The site on this Bro-N domain-containing protein from a Betaproteobacteria bacterium posed a mixed chemical problem. A binder had to cover a helix that set aliphatic side chains and glycines among charged and polar groups, while also satisfying the backbone hydrogen bonds of a neighbouring strand edge.

Target sequence: MATVGGPVSQTYSSLTVGYSDSEDRLWLRLVRDGGEAKFWMTQRLAIALLDQSYGLMIGSGDAADLDREHHVAVEEFVRQQGDQAPPRDRESQIEVRSGLITSINVSAAKEGVAWTFVSTQGSAIFQGSRTEAHRLLEVFWRRIQAAGWRQSPPWNALSSQASVTKGI

Starting minibinder, 84 residues: SIKEVEVYEYKIPEGDDDDDEDLDIAFREMRRVLREFLAKHAPDAEIPEITITDDPDTNELTVTLEVGDKIRVFKFLLEEERLQ

Here is the predicted structure of the unmutated complex.
């Protein structure tokens, strides 16, 4: 057991992403039973994470099918959020134990996606279903867009779907 | 065991004008290579992994794609051109 993966990274059950204009960076907050972790993420890593995670989820398949899957996942999430209570308890915290992410590992399979965020201060794993991955990437995109770092996401808008799904 | 490795390098000038667009072009090319790589190698039920590393000391972003014994490395070298 001790030979597997060296120091064990903890797996977290939730991930919140925000943008700090004073730092011009994303901040990530991960929560699990028994703990929280906070990281800073640079523009370059955020853009690379978005592009590469989405690209990995396409795999050898059809990009239009993934775009449709993405829009469905996001639409369902927005409906569920209609009566959601606002985010809480962001003020406490673990602000000083955060590290700057230097490395991200992404692994994708049929059943889901896993991200490992690595900094000099520690590491954390977030994993989820493909639906949860789509929602997370939408959040990353919205923060990247709000930061002004990119003009368009890796997916096409839903309105173009009717004429482009013929390659299936 | 022997790994099949190919390395791609993209030199990105950091100017005031179109540095964001140069990165977008490089990332678009990387996405194309990623898709071709996965189409060729991932269908054999191997789980692909991507590692993204940002080294502030060398001002280099590295993306490594791995499926089995096949590896592709993309290096984005950010060159300082603002003051010549």
């Amino acid at each position: 057991m001790a030979t597997v993966g060296g120091p064990v990274s903890q797996t977290y059950s939730s991930l919140t992403v925000g943008y700090s204009d004073s730092e011009d960076r994303l901040w990530l907050r991960l929560v699990r039973d028994g703990g929280e972790a906070k990281f800073w993420m640079t523009q370059r890593l955020a853009i690379a994470l978005l592009d590469q995670s989405y690209g990995l989820m396409i795999g050898s398949g059809d990009a239009a099918d993934l775009d449709r899957e993405h829009h469905v996942a996001v639409e369902e999430f927005v409906r569920q959020q209609g009566d959601q209570a606002p985010p809480r308890d962001r003020e406490s915290q673990i602000e000083v134990r955060s590290g700057l992410i230097t490395s991200i590992n992404v692994s994708a399979a049929k059943e889901g996606v896993a991200w490992t965020f690595v900094s000099t201060q520690g590491s954390a794993i977030f994993q989820g279903s493909r639906t949860e991955a789509h929602r997370l990437l939408e959040v990353f995109w919205r923060r990247i867009q709000a930061a002004g770092w990119r003009q368009s996401p890796p997916w096409n808008a839903l309105s173009s779907q009717a004429s482009v799904t013929k390659g299936i | 065991s022997i790994k099949e490795v190919e390395v791609y390098e993209y030199k990105i000038p950091e100017g005031d004008d179109d540095d964001d667009e140069d990165l977008d072009i490089a990332f678009r090319e990387m996405r194309r290579v990623l898709r071709e790589f996965l189409a060729k190698h991932a269908p054999d039920a191997e789980i692909p992994e991507i590692t993204i590393t940002d080294d502030p000391d060398t001002n280099e972003l590295t993306v490594t794609l791995e499926v089995g014994d096949k590896i592709r490395v993309f290096k984005f070298l950010l060159e300082e051109e603002r003051l010549q």

All structures and binding effects here were computed, and none was tested by experiment. The binder laid its first helix against the target's helix and paired its second strand with the target's strand. Each trial edited the reference, the best binder up to that point, and was compared with it.

After the first trial's edits, aspartate 54 to serine and valine 63 to isoleucine, the binder was predicted to bind as before. Ser54, on the second strand, lost the salt bridge to target Arg44 and the hydrogen bond to target Thr42, but kept its backbone pairing with target Thr102. Ile63, on the third strand, pressed closer to target Gln52, possibly compensating.

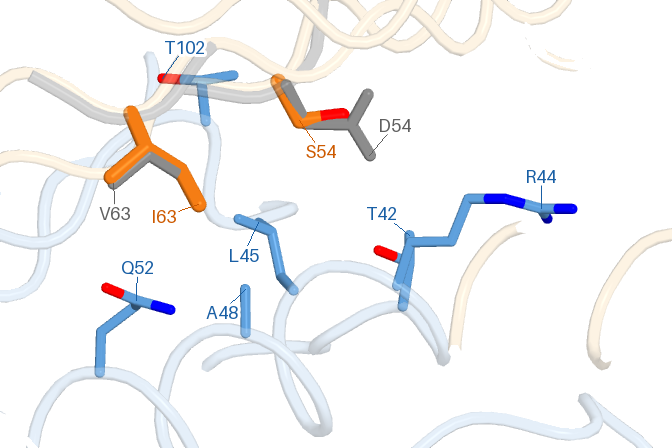
Aspartate 54 to serine and valine 63 to isoleucine near target Arg44, Gln52 and Thr102, with old side chains gray, new ones orange and target residues blue. Only one of the repeated predictions is pictured each time, with dashes for its possible hydrogen bonds; some don't hold up in repeat predictions, and the text doesn't count them.

The predicted outcome of glutamate 49 to alanine with threonine 51 to serine was a loss. Ser51 still hydrogen-bonded to target Asn105, but the binder's helix lost contact with target Gly55 and Gly59. Both new residues favor strands less, which may have unsettled the pairing.

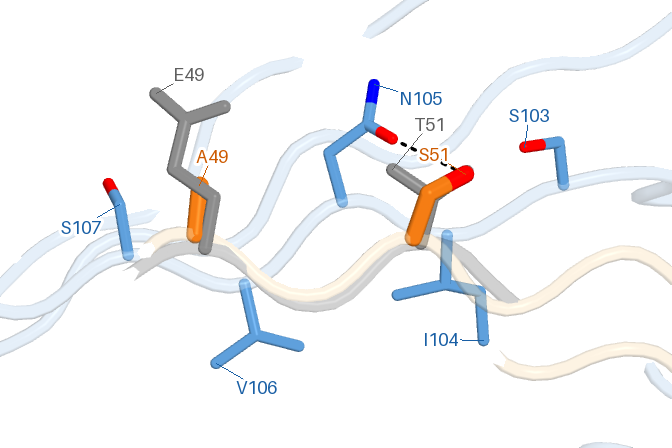
Glutamate 49 to alanine and threonine 51 to serine beside target Ser103 to Ser107.

Once arginine 31 to glutamate and glutamate 66 to arginine were made, the binder was expected to grip about as tightly as the reference. Helix position 31 gave up a salt bridge to target Asp51 but also escaped the like charge of target Arg150, so the effects may have cancelled. Position 66 made no lasting target contact in either form.

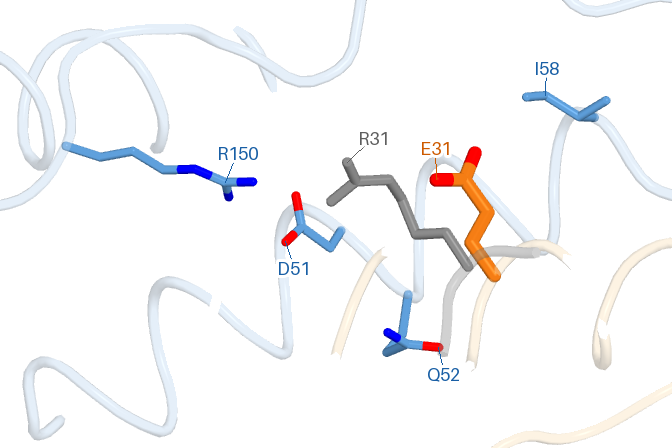
Arginine 31 to glutamate near target Asp51 and Arg150.

The computed affinity conferred by valine 63 to histidine trailed that of the reference. Histidine reached target Gln52, as isoleucine had, but binder Ile50 lost that contact and the helix came off target Gly55 and Gly59. A polar ring probably fitted here less well than an aliphatic side chain.

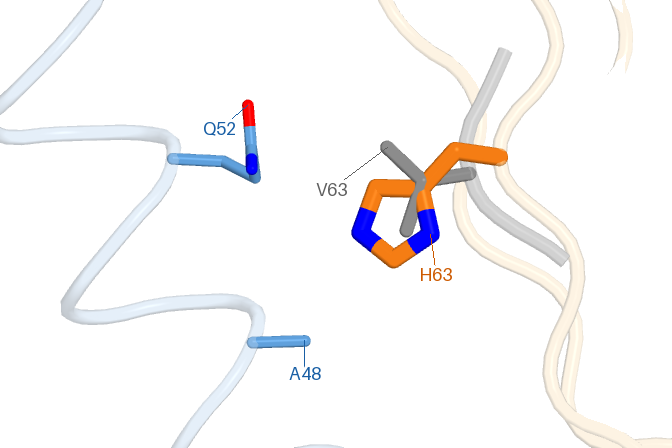
Valine 63 to histidine near target Ala48 and Gln52.

With arginine 31 to alanine and isoleucine 50 to valine introduced, predicted affinity held steady. Ala31 only grazed target Asp51. The shorter Val50 lost target Gln52 but kept both its packing against target Leu56 and its backbone pairing with target Val106, which apparently sufficed.

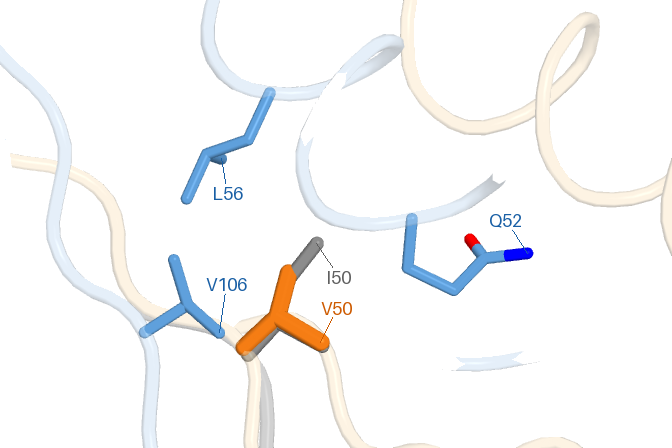
Isoleucine 50 to valine near target Gln52, Leu56 and Val106.

For the asparagine 59 to threonine variant, modelled affinity was lower than the reference's. This third-strand position still hydrogen-bonded to target Arg44, and binder Glu14 gained a salt bridge there. However, binder Leu34, Leu38 and Pro48 lost their packing against the target helix, suggesting an unfavorable shift in pose.

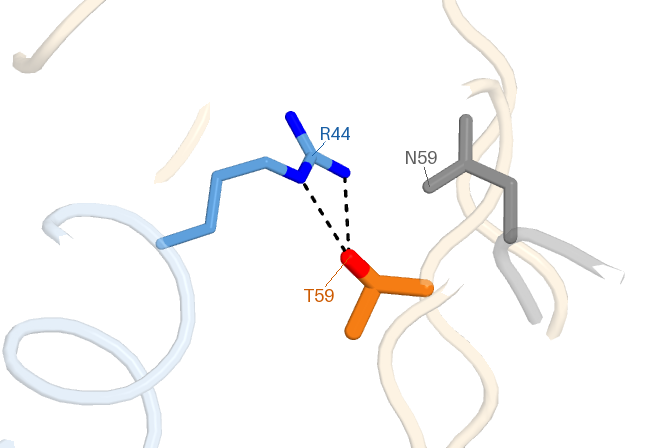
Asparagine 59 to threonine beside target Arg44, with the old binder laid onto the new pose.

After arginine 31 to methionine, the binder was expected to bind as before. The flexible, uncharged chain lay against target Asp51 and Gly55, apparently an even trade for arginine's mix of attraction and repulsion.

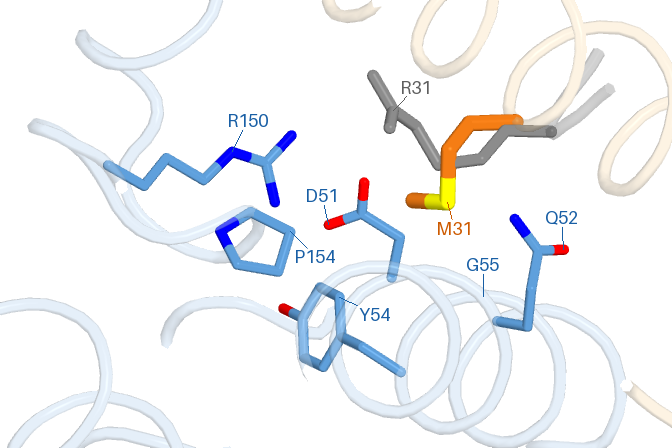
Arginine 31 to methionine near target Asp51, Gly55, Arg150 and Pro154.

The computed outcome of leucine 34 to phenylalanine was no change. Leucine had covered target Gly55 from the binder's helix, whereas the ring rested on target Gln52, moving the contact without evident benefit.

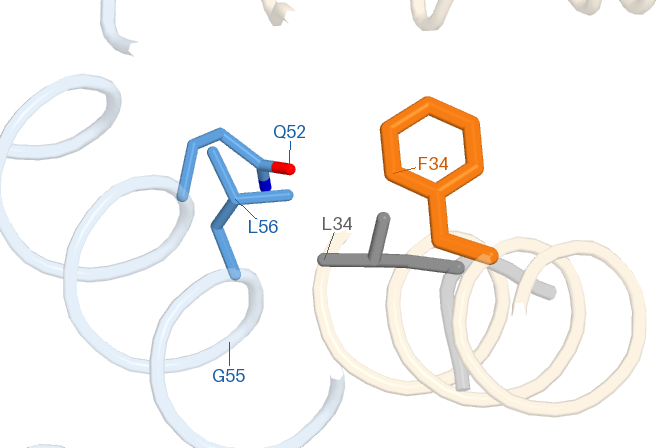
Leucine 34 to phenylalanine near target Gln52, Gly55 and Leu56.

Once isoleucine 47 to tyrosine and glutamate 49 to asparagine were made, the expected grip matched the reference's. Tyr47, in a loop, only brushed the target. Asn49 hydrogen-bonded to target Asn105, and binder Pro48 paired with the backbone of target Ala108. These added bonds may merely have replaced bonds to water.

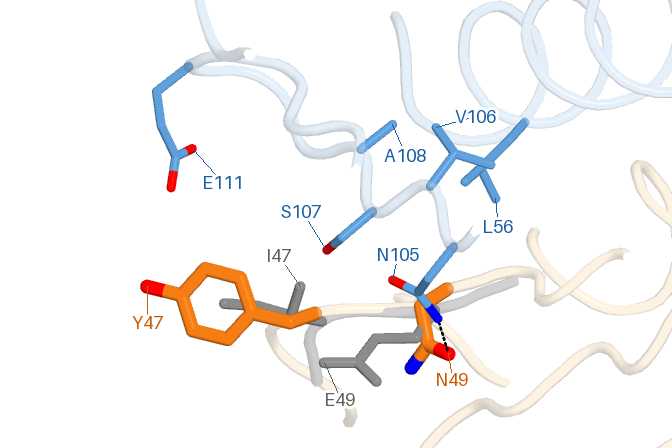
Isoleucine 47 to tyrosine and glutamate 49 to asparagine near target Asn105, Ser107 and Glu111.

The predicted affinity conferred by phenylalanine 27 to tryptophan with isoleucine 50 to asparagine trailed the reference's by far. The complex could not be modelled reliably, so no new contacts could be read. Phe27 had covered target Ile47 and Ala48, and Ile50 target Gln52 and Leu56. Extra bulk at the former or polarity at the latter could have been responsible.

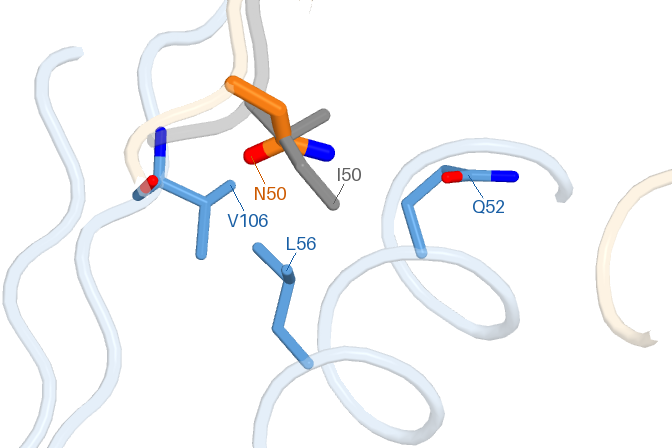
Isoleucine 50 to asparagine near target Gln52, Leu56 and Val106.

With threonine 53 to histidine introduced, computed affinity held steady. Threonine had only skimmed the target strand, and histidine's new hydrogen bond to the backbone of target Thr102 was perhaps too exposed to matter.

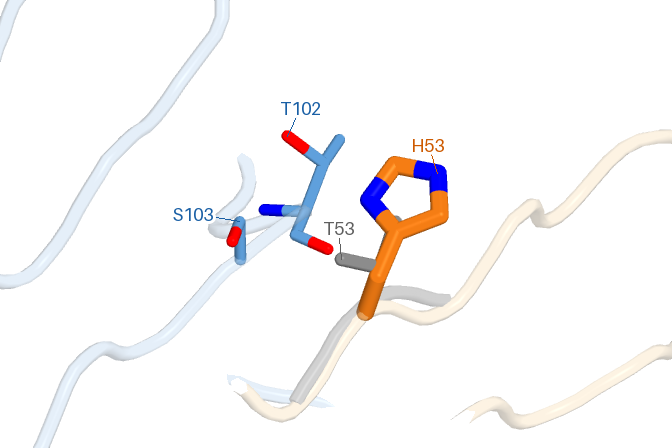
Threonine 53 to histidine beside target Thr102 and Ser103.

For the variant with proline 13 to glutamine and arginine 31 to alanine, predicted affinity was similar to the reference's. Loop position 13 stayed clear of the target. The salt bridge to target Asp51 again appeared dispensable, while binder Arg28 gained hydrogen bonds to target Ser152.

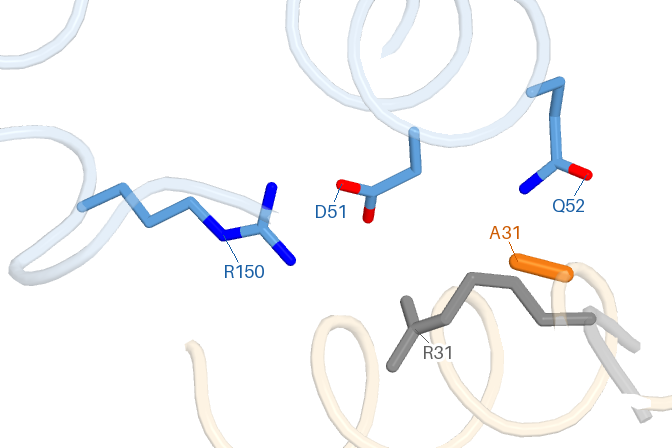
Arginine 31 to alanine near target Asp51, Gln52 and Arg150.

After leucine 61 to tyrosine, the binder was predicted to bind more loosely. This third-strand leucine had lightly touched target Leu45 and Ala48, whereas tyrosine lay against target Arg44 and hydrogen-bonded to it. The added contacts did not explain the loss.

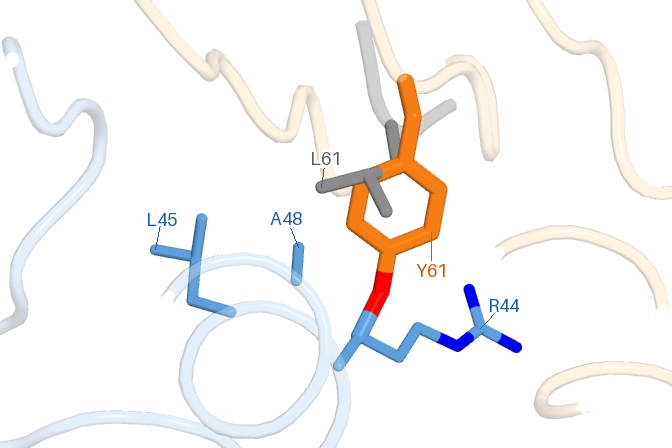
Leucine 61 to tyrosine near target Arg44, Leu45 and Ala48.

The predicted outcome of phenylalanine 27 to leucine with arginine 31 to methionine was an improvement, and this design became the reference. Leu27 still covered target Ile47 and Ala48 and added a hydrogen bond, involving backbone, with target Gln52. Met31 reached beyond target Asp51 and Gly55 to Pro154 and Leu158. Since methionine alone had been neutral, the smaller leucine may have let the helix settle, although it was never tried alone.

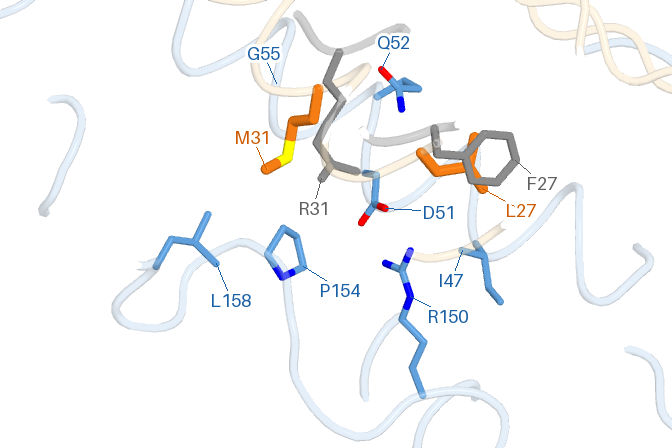
Phenylalanine 27 to leucine and arginine 31 to methionine near target Ile47, Asp51, Gln52 and Pro154.

Once leucine 27 to isoleucine and isoleucine 47 to leucine were made, the binder was expected to grip far more loosely than the new reference. Ile27 kept target Ile47 and picked up Asp51, but lost Ala48 and the bond to Gln52. Binder position 47 remained peripheral, so branching close to the helix backbone at 27 was the likelier cause, though not isolated.

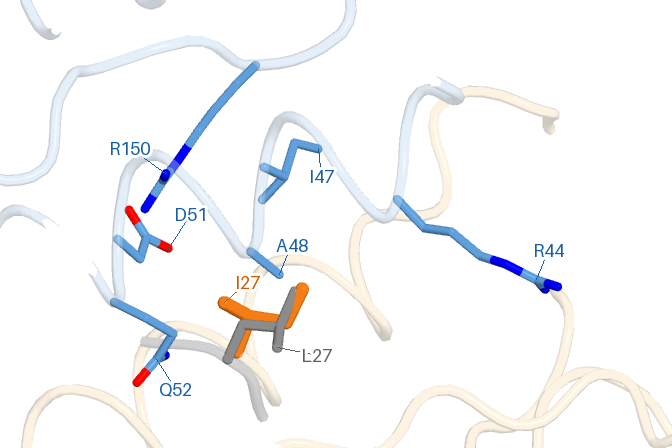
Leucine 27 to isoleucine near target Ile47, Ala48, Asp51 and Gln52.

The computed affinity conferred by leucine 38 to valine exceeded that of the reference, and the edit was carried forward. This helix position exchanged target Leu56 for Ser60 while keeping Gly59. Binder Arg35 gained contact with target Gly55, and binder Ile50 with target Asn105 and Val106. Because glycine leaves the target's backbone exposed, a shorter side chain plausibly allowed a closer approach.

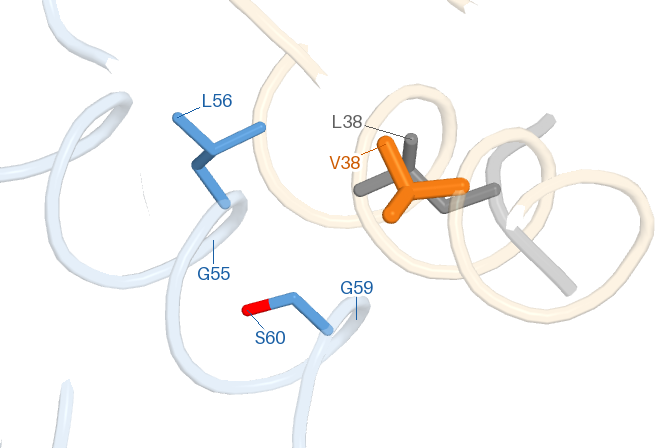
Leucine 38 to valine near target Leu56, Gly59 and Ser60.

With leucine 27 to glutamine and leucine 78 to alanine introduced, predicted affinity fell sharply. Polar Gln27 only skirted the patch leucine had covered, and Ala78, in a loop, no longer reached target Arg44. Binder Arg28 also lost its salt bridge to target Asp51. Either loss of nonpolar surface could have contributed.

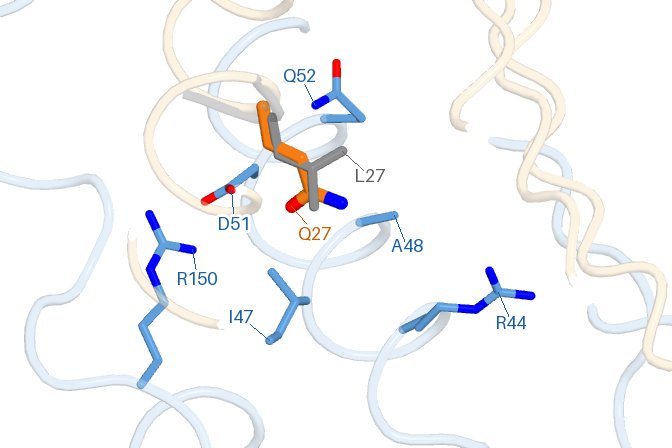
Leucine 27 to glutamine near target Ile47, Ala48, Asp51 and Gln52.

The best design overall carried phenylalanine 27 to leucine, arginine 31 to methionine and leucine 38 to valine. Its interface was modelled with confidence, and it was predicted to bind far better than the start.

Final sequence: SIKEVEVYEYKIPEGDDDDDEDLDIALREMMRVLREFVAKHAPDAEIPEITITDDPDTNELTVTLEVGDKIRVFKFLLEEERLQ

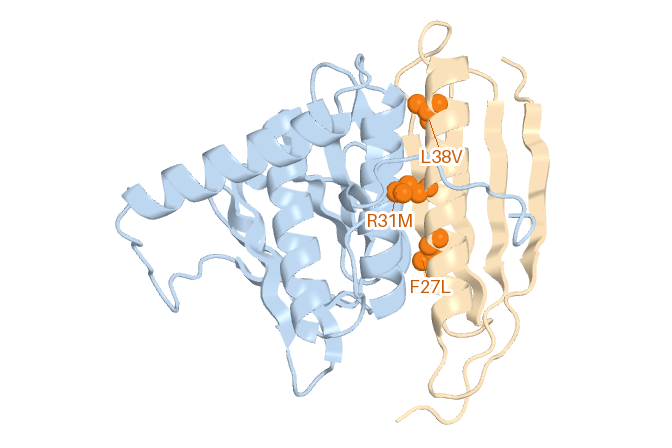
The final complex, with the target pale blue, the binder pale orange and side chains that differ from the start as orange spheres.

The predictions favored a binder helix with moderately sized nonpolar side chains: leucine at 27 over target Ile47 and Ala48, methionine at 31 (alongside that leucine) toward target Pro154, leucine or phenylalanine at 34, and compact valine at 38 against target Gly59. On the strand, binder positions 50, 52 and 54 paired with the backbone of target Val106, Ile104 and Thr102, with aliphatic side chains at 50 and 52 covering target Leu56 and Leu45. Around this core, binder Asp24, Arg28 and Asp54 formed salt bridges with target Arg150, Asp51 and Arg44, respectively, while binder Asn59 and Leu78 also held that Arg44.

The predictions disfavored threonine at binder position 59, tyrosine at 61 and histidine at 63. From paired edits only, they also cautioned against tryptophan, isoleucine or glutamine at 27, asparagine at 50, alanine at 78, and trimming 49 and 51 together. Added peripheral hydrogen bonds brought no computed gain by themselves, and close nonpolar fit along the target helix appeared to matter more.